Client: The target is a bacterial acylphosphatase, and the binder is a nanobody of 121 residues.

The target sequence is: MVKKSIERLHATVFGRVQGVSFRFYTRDTASELDLTGWVANRYDGSVEVVAEGPRAALDRLLEFLHQGPPMARIDQVQHEYFPATGEFKHFTIE

The starting nanobody is: QVQLVESGGGMVQPGGSLRLSCAASGFAFFPFDMSWVRRAPGKGPEWVSYISWNGSEIDYADSVKGRFTISRDNAKNTLYLQMNSLKPEDTALYYCARVKVGSNELVYSIWGQGTQVTVSS

Modelled complex:
Amino acid sequence: MVKKSIERLHATVFGRVQGVSFRFYTRDTASELDLTGWVANRYDGSVEVVAEGPRAALDRLLEFLHQGPPMARIDQVQHEYFPATGEFKHFTIE
Amino acid sequence: QVQLVESGGGMVQPGGSLRLSCAASGFAFFPFDMSWVRRAPGKGPEWVSYISWNGSEIDYADSVKGRFTISRDNAKNTLYLQMNSLKPEDTALYYCARVKVGSNELVYSIWGQGTQVTVSS
């Protein structure tokens, strides 16, 4: 009996990705895809994203992370999938 | 700011054609499904057409099938509606709308201001 299986996407986005509304675009996209989790700036200049939900929605979010908002320059997106914990109620900006 | 702006409306005679555009800004366009919805004078909203984020699913209201074509250009952040063989009953204010994921029914989180289409002889 196959259900909505929920996974966790953990991604780190490198490039000119801070100060370009990256976190706002990420929260808007993730929330509208009915995902939970968070996005945060890292001290090394990258943006870190943790999102939980169905794999198809996570893949759509990942495609957005490769594109970024208009003023961003995306050099690399590192990501991995894990089993979800279900710990998040909303998608927030750290 | 998050915004959808429709354009391309106008007056045409029956049998004519118009192409509507909807420009998206302030949010990532390509990961979202989109619809066109219209509101005729004195009536409630009527769904017209739907296109999925990647274009793989497209659907139309029976009243416009064969005459209207929805499309999108994700590189230009733009949604389109080509309207051919226009009839007086197509007269309406046409809106584009961003579909919110998470239900079996179409629920819209963002609407444009609309563009007027008037079909009269």

How does it sit on the target?

Consultant: All structures and binding effects here are computed predictions, and none is an experimental result. Numbering is sequential along each chain, with no antibody scheme.

The nanobody lies mainly against helices. In its first binding loop, CDR1, Ala28 touches target Phe64, and Phe30 rests against target Glu63, Phe64 and Gln67. Binder Pro31 and Phe32 meet target Thr29. Target Arg60 is held by binder Pro31, Asp33 and the CDR2 residue Trp53. From CDR3, Arg98, Val101 and Ser109 converge on target Glu32.

Client: The first trial puts histidine in place of Pro31. That proline touches target Thr29 and makes a backbone hydrogen bond to target Arg60. What happens?

Consultant: Predicted affinity decreases, so the starting design remains the incumbent, meaning the best so far. The variant has no reliable pose, so its contacts cannot explain the result. The polar histidine ring may fit poorly here.

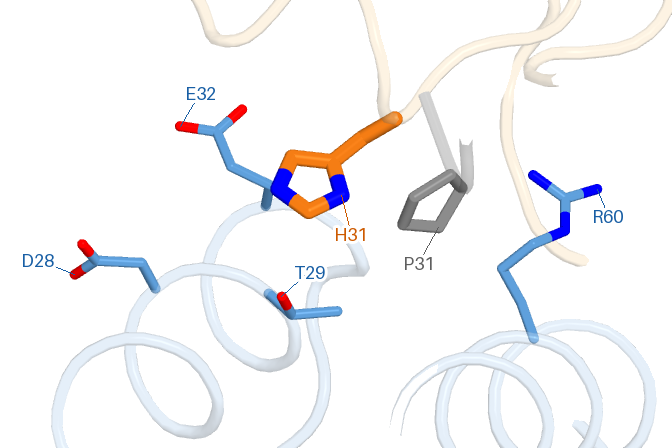
Histidine in place of binder Pro31, with the old side chain gray, the new one orange, and target Asp28, Thr29, Glu32 and Arg60 blue. Dashes in these pictures mark polar contacts in a single prediction; the description keeps to bonds found in a majority of the models.

Client: What about glutamine in place of Phe30 together with tryptophan in place of Asp33? The phenylalanine lies against target Glu63, Phe64 and Gln67, and the aspartate forms a salt bridge with target Arg60.

Consultant: The pair is predicted to weaken binding and is dropped. Where this variant sits is uncertain. Losing either the aromatic packing or the charge pair could be costly, but the trial cannot separate the two.

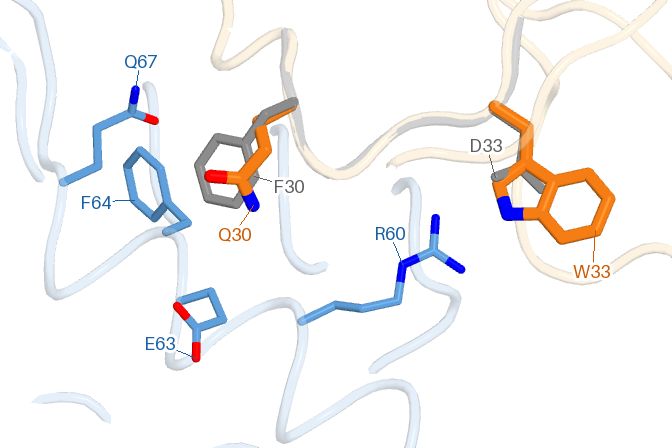
Glutamine in place of binder Phe30 and tryptophan in place of Asp33, laid onto the earlier pose beside target Arg60, Glu63, Phe64 and Gln67.

Client: And glutamate in place of Trp53, whose ring leans on target Arg60?

Consultant: That mutation is computed to be unfavorable, and tryptophan stays. No dependable pose emerges. An acid beside an arginine sounds attractive, but this position may need a ring to lie against the arginine more than it needs an opposite charge.

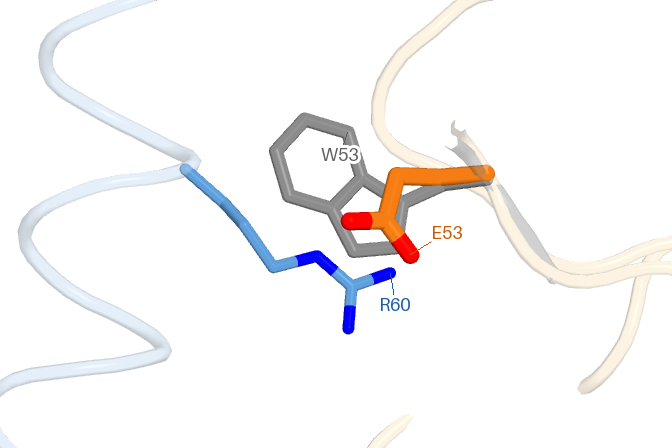
Glutamate in place of binder Trp53, overlaid on the earlier pose with target Arg60.

Client: How does glycine in place of Pro31 fare, at the spot touching target Thr29 and Arg60?

Consultant: It is predicted to bind worse, leaving the incumbent unchanged. Its placement is also uncertain. Glycine removes the nonpolar side chain and loosens the backbone, and either might hurt CDR1.

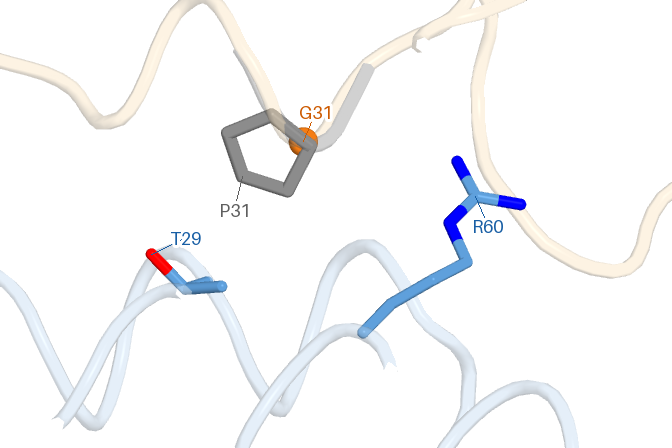
Glycine in place of binder Pro31, superimposed on the earlier pose with target Thr29 and Arg60.

Client: Next come tyrosine in place of Phe30 and tyrosine in place of Trp53. The first of the old rings meets target Glu63, Phe64 and Gln67, and the second meets target Arg60.

Consultant: Predicted affinity is about the same, so neither is kept. The pose shifts, with Tyr30 touching only target Glu63 and Tyr53 touching target Arg60 and Glu63. Binder Phe32 gains target Leu33, Val101 reaches target Ala56, and Lys100 forms a salt bridge with target Asp34. Meanwhile, binder Pro31 and Phe32 leave target Thr29, and Arg98 loses its bridge to target Asp28. The gains and losses plausibly cancel.

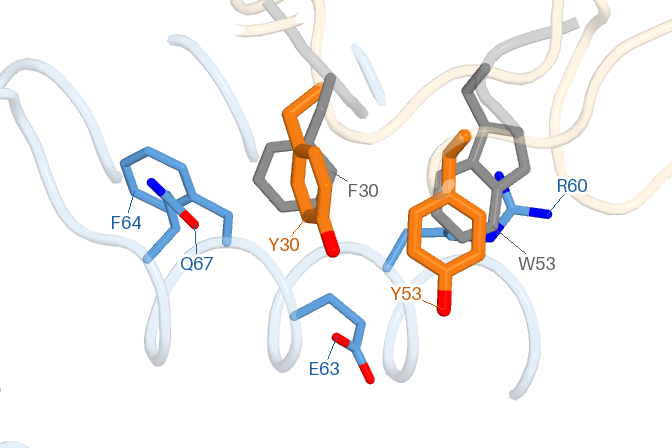
Tyrosines in place of binder Phe30 and Trp53, with target Arg60, Glu63, Phe64 and Gln67.

Client: What does phenylalanine in place of Trp53 do on its own, at that contact with target Arg60?

Consultant: Predicted affinity increases, and this variant becomes the incumbent. Phe53 lies against both Arg60 and Glu63 of the target. The pose shifts here too: binder Phe32 meets target Leu33, and Val101 reaches target Ala56 and Ala57. The CDR1 contacts with target Thr29 disappear, as does the bridge from Arg98 to target Asp28. The smaller ring may let the nanobody settle onto that nonpolar patch while still covering the arginine.

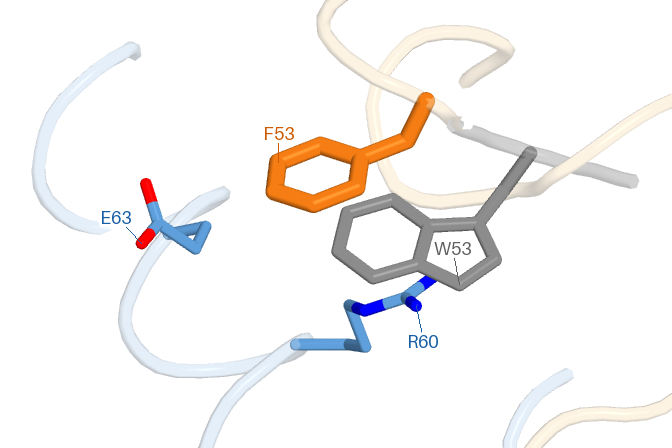
Phenylalanine in place of binder Trp53, with target Arg60 and Glu63.

Client: In CDR3, Gly102 only grazes target Ala56. What comes of serine in place of Gly102?

Consultant: The mutation is predicted to weaken binding, so glycine stays. Ser102 makes a backbone hydrogen bond to target Lys4 and touches target Pro54. Those added contacts do not explain the result. Perhaps the loop prefers a shape that glycine adopts more easily.

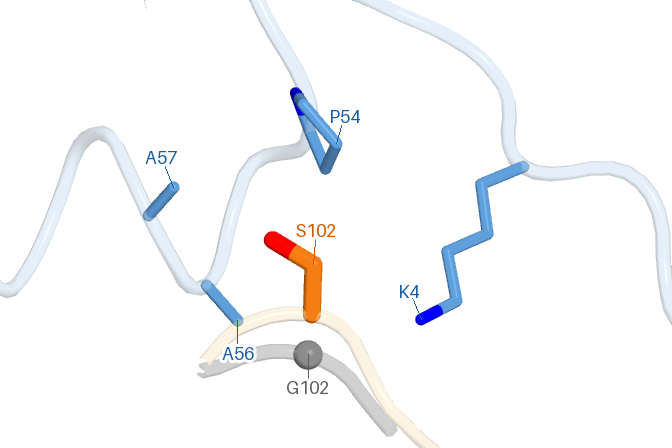
Serine in place of binder Gly102, with target Lys4, Pro54, Ala56 and Ala57.

Client: How about leucine in place of Pro31? In the incumbent, the proline has just its backbone hydrogen bond to target Arg60.

Consultant: This variant is predicted to bind far better and takes over as the incumbent, carrying Leu31 and Phe53. Leucine keeps the backbone bond and adds packing against target Glu63. Nearby, binder Phe30 gains target Phe64 as Ala28 loses it, and binder Phe30 and Phe53 both leave target Glu63.

Since histidine and glycine were unfavorable, simply removing proline is unlikely to be the reason, although those trials used the starting design. A nonpolar side chain that reaches along the helix seems the likelier explanation.

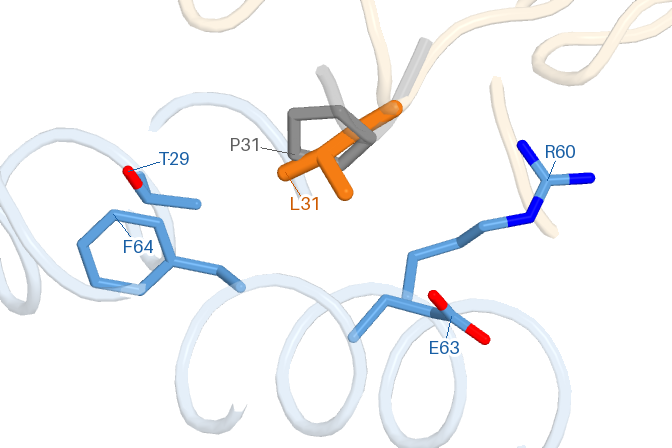
Leucine in place of binder Pro31, with target Thr29, Arg60, Glu63 and Phe64.

Client: Binder Gly102 now has a backbone hydrogen bond to target Lys4. What happens with methionine in place of Gly102?

Consultant: Predicted affinity decreases sharply, and the incumbent stands. Met102 loses that bond and finds no lasting contact with the target. A long side chain may force this part of the loop out of position.

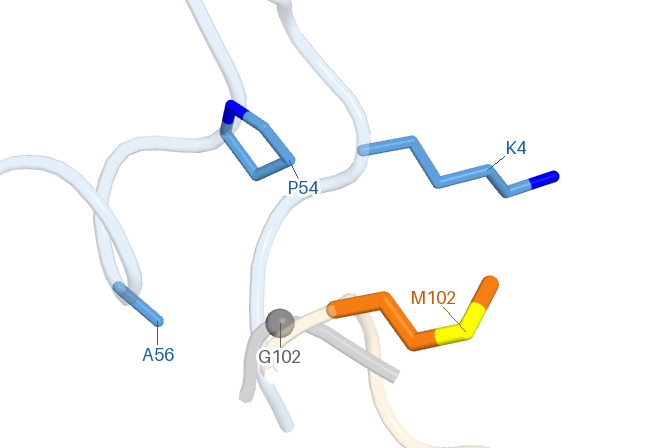
Methionine in place of binder Gly102, with target Lys4, Pro54 and Ala56.

Client: And tyrosine in place of Ile110, a CDR3 residue with no consistent target contact?

Consultant: It is computed to be unfavorable and is not carried forward. Tyr110 just brushes target Glu32, which explains little. The ring might disturb the loop or the neighbors that already engage that glutamate.

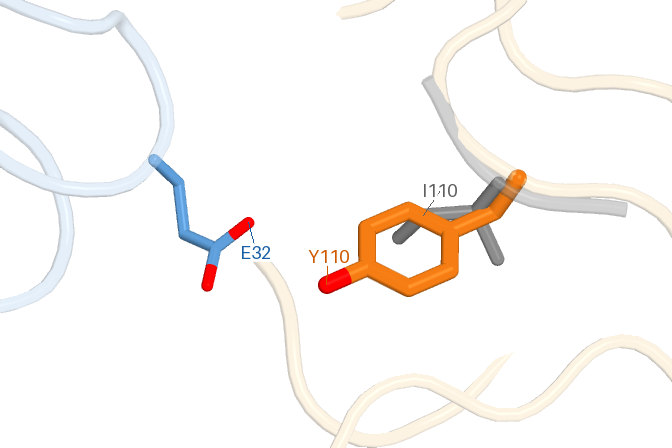
Tyrosine in place of binder Ile110, with target Glu32.

Client: What about aspartate in place of Asn104? That CDR3 asparagine lightly touches the target's Val2 and Lys4.

Consultant: Predicted binding is essentially unchanged, and the incumbent keeps asparagine. Asp104 makes no stable contact, despite the nearby target lysine. This position probably contributes little with either residue.

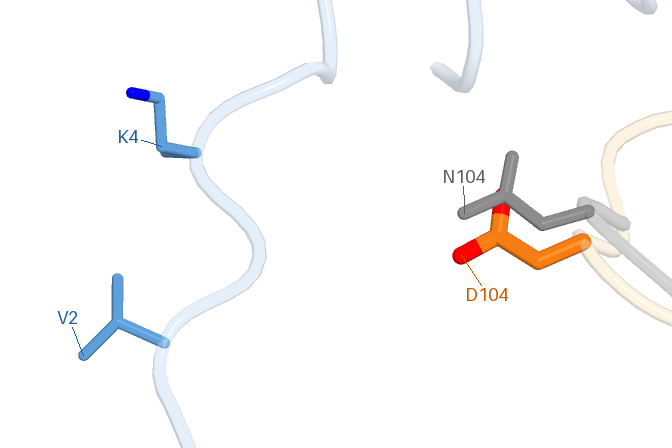
Aspartate in place of binder Asn104, with target Val2 and Lys4.

Client: Another trial has tyrosine in place of Gly102, the residue with the backbone bond to target Lys4. How does it compare?

Consultant: It is predicted to bind far worse and is set aside. Tyr102 hydrogen-bonds to target Asp34 and rests against that residue and target Pro54, but the bond to Lys4 is gone. The new contacts apparently cannot repay the cost of fitting a large ring into the loop.

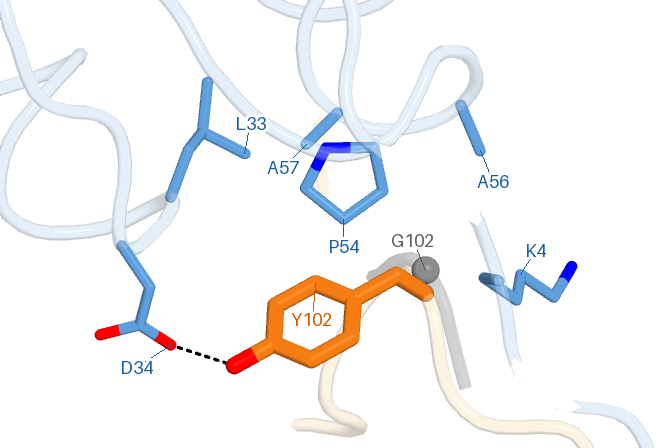
Tyrosine in place of binder Gly102, with target Lys4, Leu33, Asp34, Pro54, Ala56 and Ala57.

Client: And lysine in place of Gly102, starting from that same bond to target Lys4?

Consultant: The mutation is computed to be strongly unfavorable, so glycine remains. There is no trustworthy pose to inspect. Repulsion from target Lys4 is possible, but bulk would also account for the uncharged methionine and tyrosine.

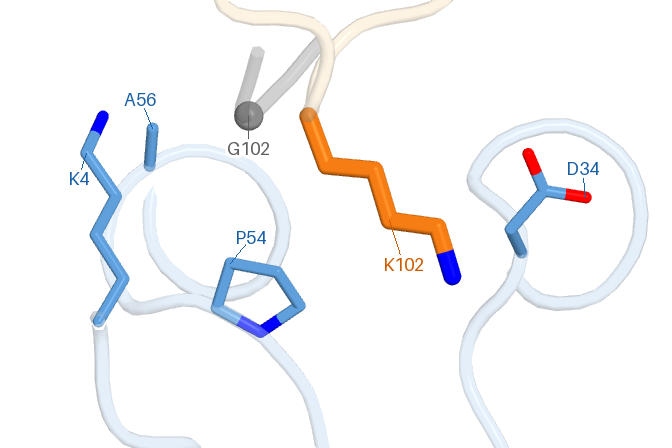
Lysine in place of binder Gly102, with target Lys4, Asp34, Pro54 and Ala56.

Client: What of asparagine in place of Gly102, again where the backbone meets target Lys4?

Consultant: Predicted affinity decreases, and the incumbent holds. Asn102 touches target Lys4, Pro54 and Ala56 without the backbone bond, and binder Lys100 loses its salt bridge to target Asp34. The smaller serine and asparagine cost less than the three large residues, which suggests limited room or a constrained loop shape. Losing the bond cannot be the whole reason, because serine makes it.

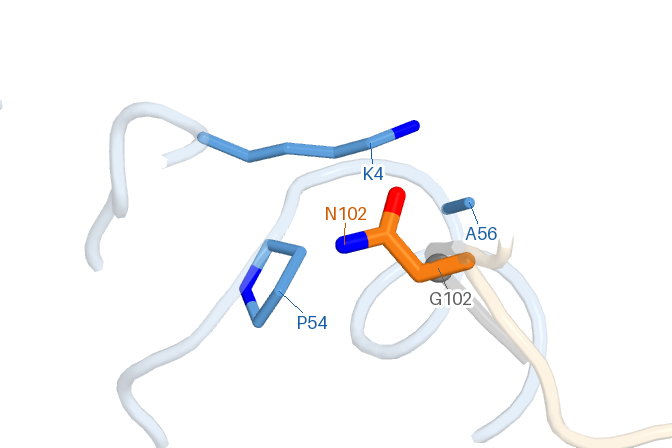
Asparagine in place of binder Gly102, with target Lys4, Pro54 and Ala56.

Client: Now take tyrosine in place of Phe30 with tyrosine in place of Phe53. In the incumbent, Phe30 contacts target Phe64 and Gln67, and Phe53 contacts target Arg60.

Consultant: Together they are predicted to strengthen binding, giving a new incumbent. Tyr30 touches target Gln67, while Tyr53 lies against target Arg60 and Glu63 and hydrogen-bonds to the glutamate. That bond is a plausible contributor, but neither mutation is isolated here. The same two tyrosines were computed to be neutral in the starting design, so their value may depend on having Leu31 alongside.

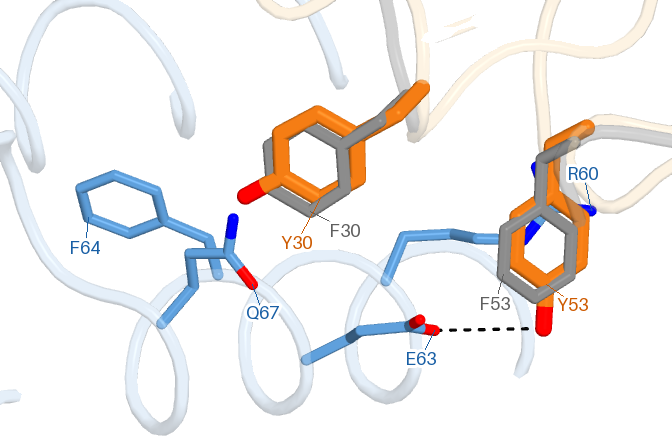
Tyrosines in place of binder Phe30 and Phe53, with target Arg60, Glu63, Phe64 and Gln67.

Client: What does valine in place of Arg98 do? That CDR3 arginine forms a salt bridge with target Glu32.

Consultant: Predicted affinity decreases greatly, and arginine is retained. Val98 has no sustained contact with the target, and binder Tyr53 also loses its hydrogen bond to target Glu63. A short, uncharged side chain cannot replace the salt bridge, which may help to position the rest of the interface.

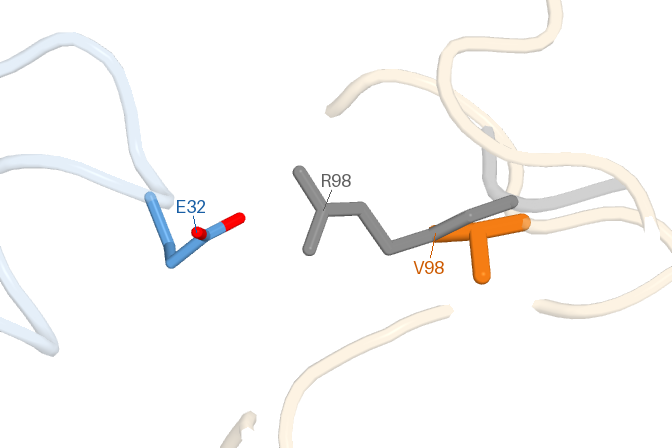
Valine in place of binder Arg98, with target Glu32.

Client: Which design ranks highest overall?

Consultant: The one with tyrosine in place of Phe30, leucine in place of Pro31 and tyrosine in place of Trp53. It is predicted to bind far better than the start, and its interface is modelled with confidence.

Its sequence is: QVQLVESGGGMVQPGGSLRLSCAASGFAFYLFDMSWVRRAPGKGPEWVSYISYNGSEIDYADSVKGRFTISRDNAKNTLYLQMNSLKPEDTALYYCARVKVGSNELVYSIWGQGTQVTVSS

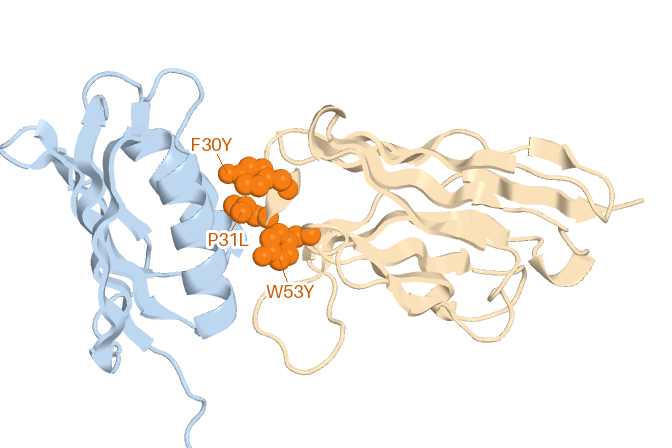
The whole final complex, with the target pale blue, the binder pale orange, and the side chains that differ from the start as orange spheres.

Client: So what does this target want from a binder?

Consultant: The predictions favor surrounding target Arg60 with an acid at binder position 33, a nonpolar leucine at 31 that keeps the backbone bond, and a single aromatic ring at 53. With Leu31 present, they prefer tyrosines at binder positions 30 and 53 together, reaching target Gln67 and Glu63 respectively.

They also favor positive side chains facing the target's acids, above all binder Arg98 against target Glu32. Binder Lys100 pairs with target Asp34, Phe32 and Val101 cover target Leu33, and Val101 extends to target Ala56 and Ala57, though no trial varies those three binder residues.

The predictions argue against histidine or glycine at binder position 31, glutamate at 53, valine at 98 and tyrosine at 110. At 102 they favor glycine: every replacement tried is predicted to weaken binding, the large ones most, even when it adds contacts.